# Side-chain requirements for a nanobody against an ArsR-type domain

A surface rich in glutamate and lysine poses a chemical problem: a binder must replace the water around charged groups while finding scattered nonpolar patches to cover. The target here, an HTH arsR-type domain-containing protein from Bacillales, presents such a surface. All structures are computed models, and all binding outcomes are predicted from them rather than measured.

Target sequence: MEDTNEMQQAVKIYKALGEPTRLKIALLLKKESDQCCSTLGEKLNSVAISTLSHHLKQMAESGLLTFRKEGTFIYYSLNVEAAEKYAPFLIK

Starting nanobody: QVQLQESGGGLVQPGSSLRLSCAASGFTSNVPVWHWVRQAPGKGPEWVSSIASKGDYSNYATSVKGRFSISRDNPSKTLYLQMNSLRPEDSAVYYCAAEEPSEVSYYSYEYKYRGQGTQVTVSS

Numbering is sequential along each chain and follows no antibody scheme. Residues belong to the binder unless attributed to the target.

Initially, Val33, His35, Glu99 and Glu100 surround target Glu81, Ser53 hydrogen-bonds to target Glu84, and Tyr57 rests on target Lys30, Val80 and Ile91. Each step modifies the working design, the best variant so far.

## 1. D56E and V104N

On this prediction, D56E with V104N would make binding far weaker. Beforehand, CDR2 Asp56 only grazes target Lys92, while CDR3 Val104 lies against target Gly63. The variant cannot be placed reliably, so any penalty for burying a polar amide at 104 remains conjecture.

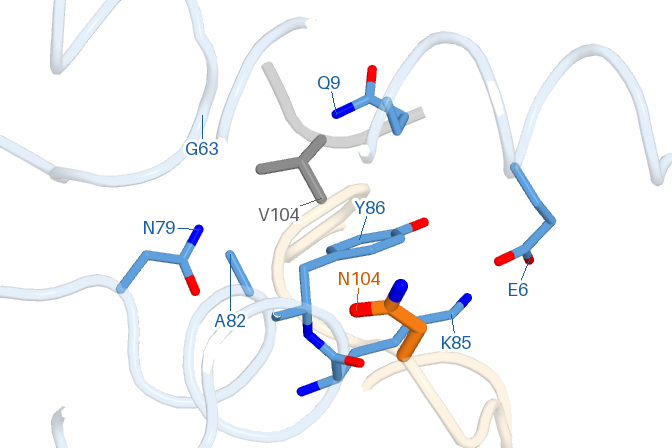
V104N overlaid on the earlier pose near target Gly63, Asn79 and Ala82, with the old side chain gray, the new one orange and target residues blue. Only one of the repeated predictions is pictured each time, with dashes for its possible hydrogen bonds; some don't hold up in repeat predictions, and the text doesn't count them.

## 2. V33N and S53G

Following V33N and S53G, the target is expected to be bound far less well than by the working design. No dependable pose emerges. In CDR1, asparagine replaces a nonpolar contact with target Val80 and Glu81; in CDR2, glycine removes the hydroxyl that bonds to target Glu84. Either could be responsible.

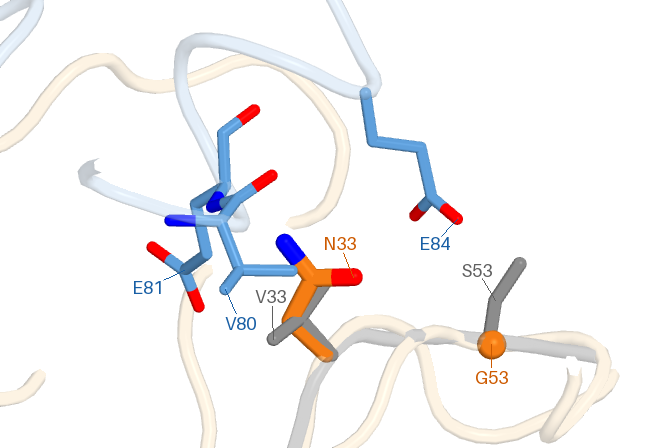
V33N and S53G overlaid on the earlier pose, with target Val80, Glu81 and Glu84.

## 3. E99N and S105P

Against the target, E99N with S105P makes for a far better predicted binder. In CDR3, Asn99 bonds to target Glu81 through its side chain, where Glu99 uses its backbone. Ser105 has no steady partner, but Pro105 presses against target Glu81 and forms a backbone hydrogen bond to target Asn79.

The pose shifts, bringing Trp47 against target Asp34 and Val104 against target Glu81, while the Ser102 backbone bonds to target Lys85. Reduced charge repulsion and a stiffer loop plausibly contribute, though their shares cannot be separated. Both substitutions enter the working design.

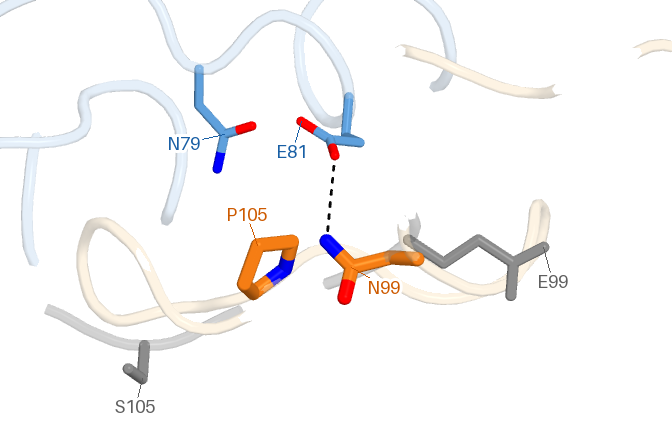
S105P and E99N beside target Asn79 and Glu81, with the old binder overlaid on the new pose.

## 4. S53R and S108W

Applied to this binder, S53R with S108W is predicted to be strongly detrimental. Arg53 keeps the backbone bond to target Glu84 but loses the side-chain bond, despite its complementary charge. In CDR3, Trp108 leans on target Phe67 instead of bonding to its backbone, and Tyr57 loses its bond to the backbone of target Lys30. The larger side chains may fit poorly.

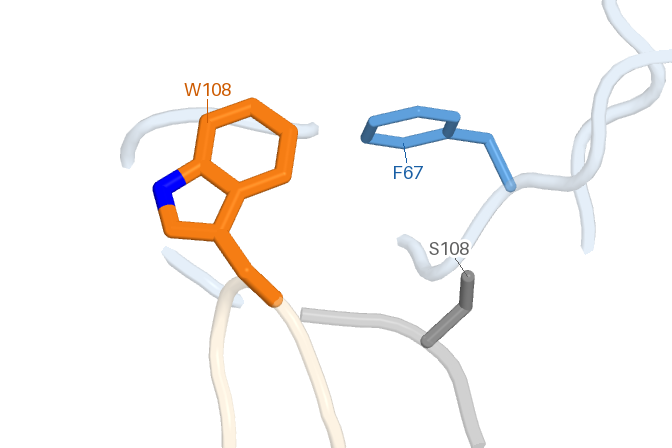
S108W beside target Phe67, with the old binder overlaid on the new pose.

## 5. V31F, W34M and S108G

Built from the working design, the V31F, W34M and S108G variant is the stronger predicted binder. CDR1 positions 31 and 34 make no steady target contact before or after. Gly108 gives up serine's bond to the backbone of target Phe67 and merely brushes target Thr66.

Elsewhere, Val104 gains contact with target Tyr86, and Tyr107 with target Phe67, suggesting that CDR3 settles more closely. The Tyr57 hydrogen bond disappears again, so it seems dispensable. All three substitutions are carried forward.

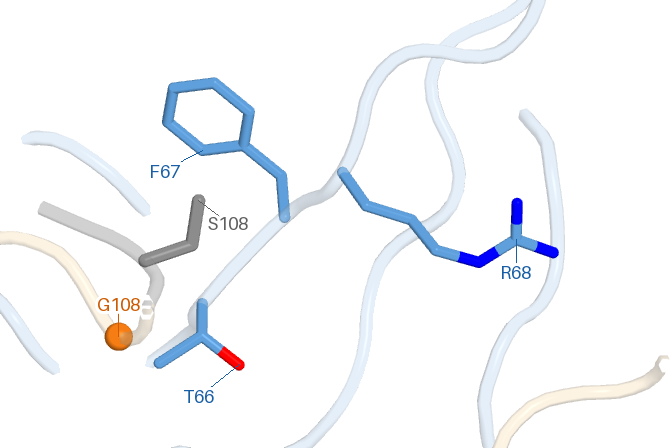
S108G beside target Thr66, Phe67 and Arg68.

## 6. Y57F and S102R

On this prediction, Y57F with S102R would leave binding about the same. In CDR2, Phe57 preserves the contacts with target Lys30, Val80 and Ile91, suggesting that the ring matters more than the hydroxyl. In CDR3, Arg102 retains the backbone bond to target Lys85 but brings like charges together. Neither substitution is kept.

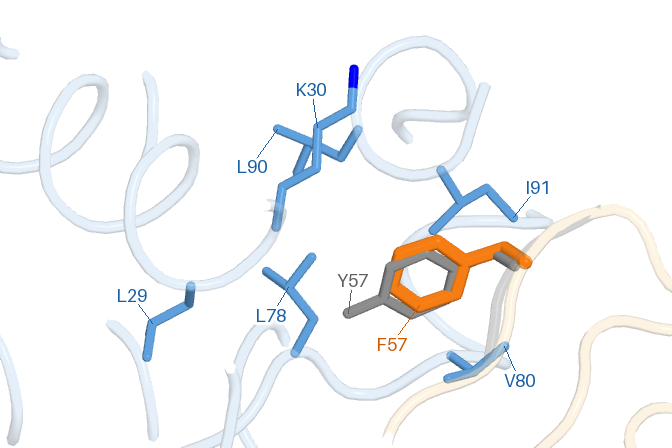
Y57F among target Lys30, Val80 and Ile91.

## 7. V33A and Y106T

Following V33A and Y106T, the target is expected to be bound about as well as before. Ala33 still touches target Glu81 but no longer reaches target Val80. In CDR3, Thr106 forfeits tyrosine's packing and hydrogen bond with target Glu61 and only skims target Gln9. These lost contacts appear to contribute little, and the working design stands.

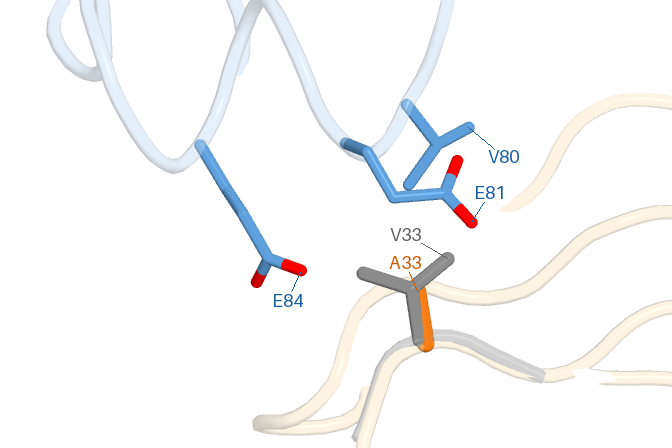
V33A beside target Val80, Glu81 and Glu84.

## 8. V33H and G108V

V33H with G108V makes for a far worse predicted binder. The variant has no reliable pose. Histidine may be too large for valine's place against target Val80 and Glu81, or branching at 108 may restrict the loop where glycine passes target Thr66.

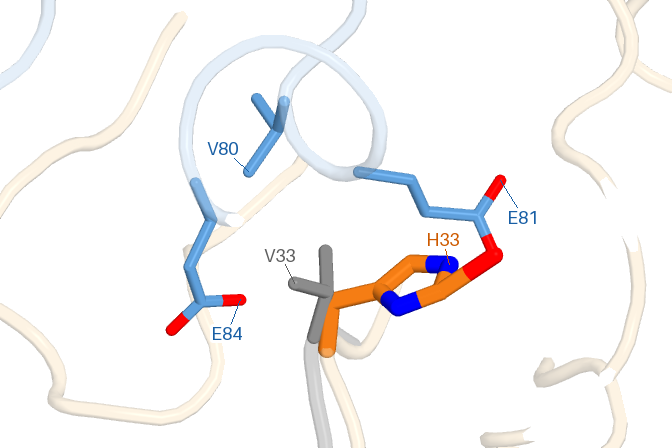
V33H beside target Val80, Glu81 and Glu84.

## 9. A52W, V104Q and Y106H

Applied together, A52W, V104Q and Y106H are predicted to be highly detrimental. In the working design, Val104 nestles among target Gln9, Glu81, Ala82, Lys85 and Tyr86, CDR2 Ala52 lightly touches target Val80, Glu84 and Ile91, and Tyr106 meets target Glu61. Crowding at 52 or polarity at 104 could explain the result, but there is no trustworthy pose to examine.

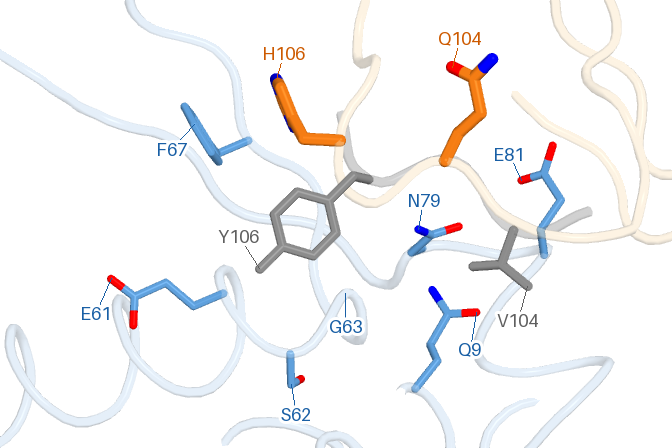
V104Q and Y106H overlaid on the earlier pose near target Gln9, Glu61 and Glu81.

## 10. Y57T and P105R

The Y57T and P105R variant is modelled as a far weaker binder than the working design. The short Thr57 reaches target Ile91 but loses target Lys30 and Val80. Arg105 scarcely meets target Asn79, surrendering proline's backbone bond there and its contact with target Glu81. Asn59 also loses its bond to target Leu78, and Val104 leaves target Glu81, suggesting that both loops loosen.

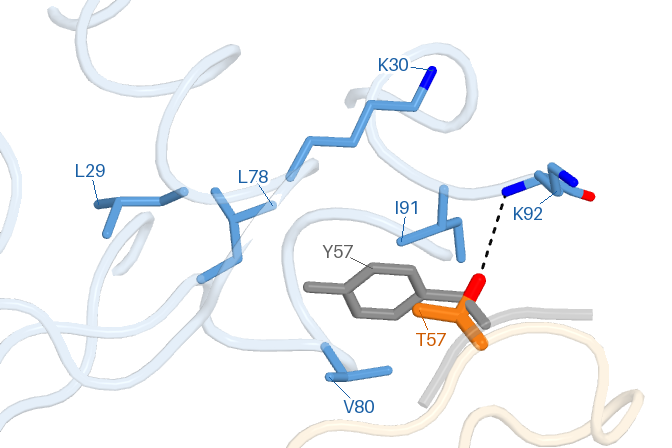
Y57T with target Lys30, Leu78, Val80 and Ile91.

## 11. H35Y and A52F

On this prediction, H35Y with A52F would make binding far weaker. No convincing complex is obtained. Tyrosine replaces the CDR1 histidine that bonds to target Glu81, while phenylalanine adds bulk where alanine already grazes target Val80, Glu84 and Ile91. As in step 9, position 52 may lack room for a ring.

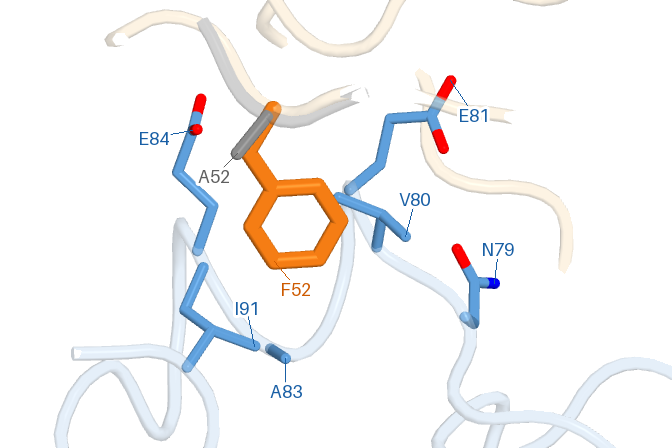
A52F overlaid on the earlier pose near target Val80, Glu84 and Ile91.

## 12. S53H, D56L and Y109A

Following S53H, D56L and Y109A, the target is expected to be bound less well. His53 keeps both bonds to target Glu84 and adds packing, while position 56 remains marginal beside target Ile91. In CDR3, Ala109 loses tyrosine's packing against target Phe67 and Arg68 and its bonds to their backbone. Pro105 also loses its bond to target Asn79. The truncation at 109 seems the likeliest cause, although it is not isolated.

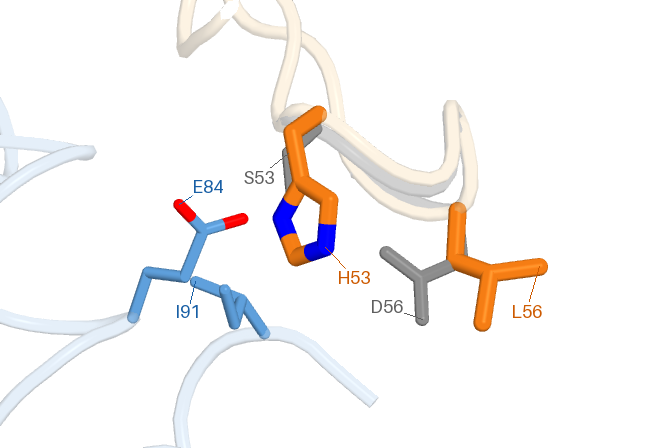
S53H and D56L beside target Glu84 and Ile91.

## 13. S53G and P105S

Against the target, S53G with P105S makes for a worse predicted binder. Both positions retain their backbone bonds, but Gly53 lacks the side-chain bond to target Glu84, and Ser105 lacks proline's contact with target Glu81. Val104 withdraws from target Glu81, Lys85 and Tyr86. New hydrogen bonds from Tyr57 to target Lys30 and from Tyr106 to target Gln9 apparently do not compensate.

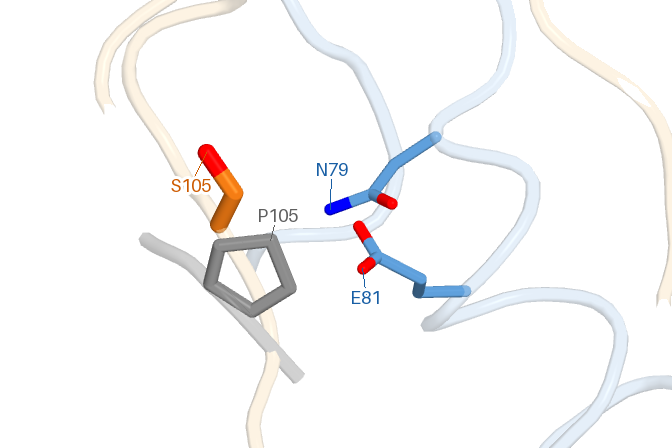
P105S beside target Asn79 and Glu81.

## 14. V33Y and Y57M

Applied to this binder, V33Y with Y57M is predicted to be severely detrimental. The variant's placement is uncertain. Tyrosine at 33 may crowd target Val80 and Glu81, as proposed for histidine, and flexible methionine may cover target Lys30, Val80 and Ile91 less well than a ring.

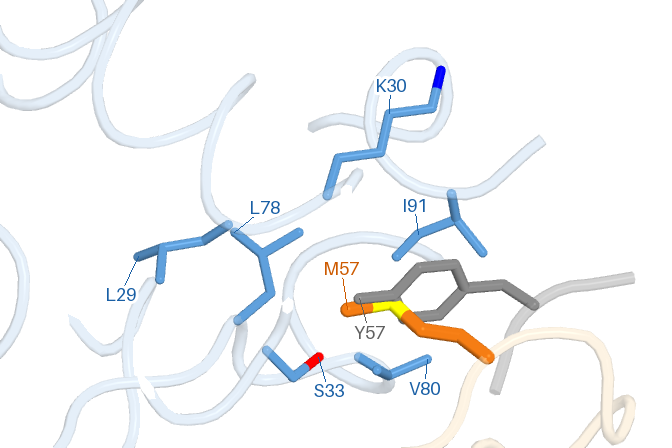
Y57M among target Lys30, Val80 and Ile91.

## 15. H35Y and G108P

Built from the working design, the H35Y and G108P variant is the weaker predicted binder. Tyr35 maintains the bond to target Glu81 and adds packing, while Pro108 loses glycine's faint contact with target Thr66. Tyr57 regains its hydrogen bond, but Val104 parts from target Glu81 and Lys85, and Pro105 no longer bonds to target Asn79. Either substitution might displace CDR3.

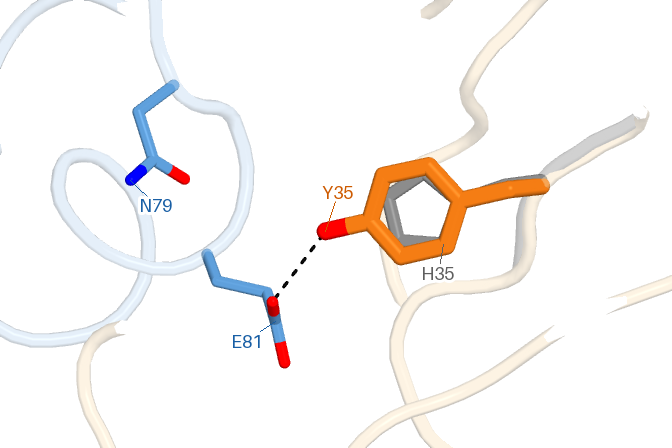
H35Y beside target Asn79 and Glu81.

## 16. A52G and S102T

On this prediction, A52G with S102T would make binding weaker. Gly52 loses a slight contact with target Ile91. The backbone bond at 102 moves from target Lys85 to target Gln9, and Val104 separates from target Lys85 and Tyr86, again suggesting a less well seated CDR3.

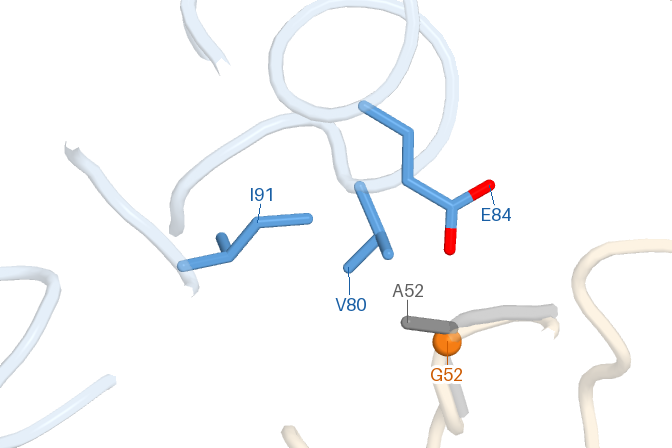
A52G beside target Val80, Glu84 and Ile91.

## What the predictions favor

The best design in the series is that of step 5, carrying V31F, W34M, E99N, S105P and S108G. It is predicted to bind far better than the start, and its interface is modelled with confidence.

Final sequence: QVQLQESGGGLVQPGSSLRLSCAASGFTSNFPVMHWVRQAPGKGPEWVSSIASKGDYSNYATSVKGRFSISRDNPSKTLYLQMNSLRPEDSAVYYCAANEPSEVPYYGYEYKYRGQGTQVTVSS

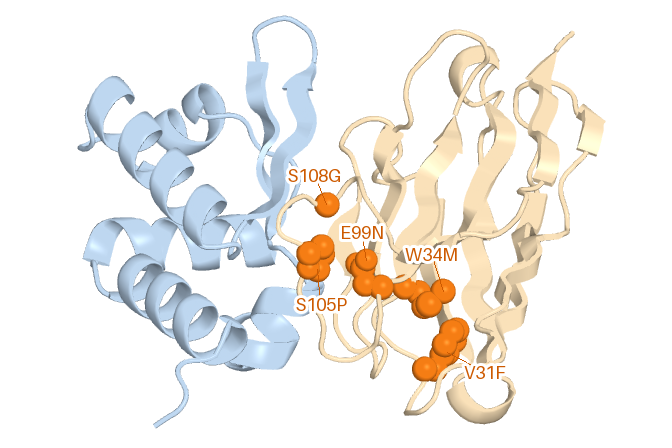
The final complex, with the target pale blue, the binder pale orange and side chains that differ from the start as orange spheres.

Because substitutions are tested in groups, preferences at single positions are inferences. The predictions favor uncharged hydrogen-bonding partners for the target's helical glutamates: His35 and Asn99 for target Glu81, and Ser53 for target Glu84. Compact, nonpolar Val104 and Pro105 seat CDR3 against the same helix. On either side, they favor an aromatic ring at 57, over target Lys30, Val80 and Ile91, and tyrosine at 109, against target Phe67 and Arg68. Framework Tyr60 and Thr62 bond to target Ser33 and Asp34, though their importance is untested.

The Tyr57 hydroxyl and the Tyr106 ring appear optional. The predictions favor keeping side chains small at 33 and 52, retaining glycine at 108, and avoiding an acid at 99, a polar amide at 104, or any substitution that draws Val104 away from the target helix.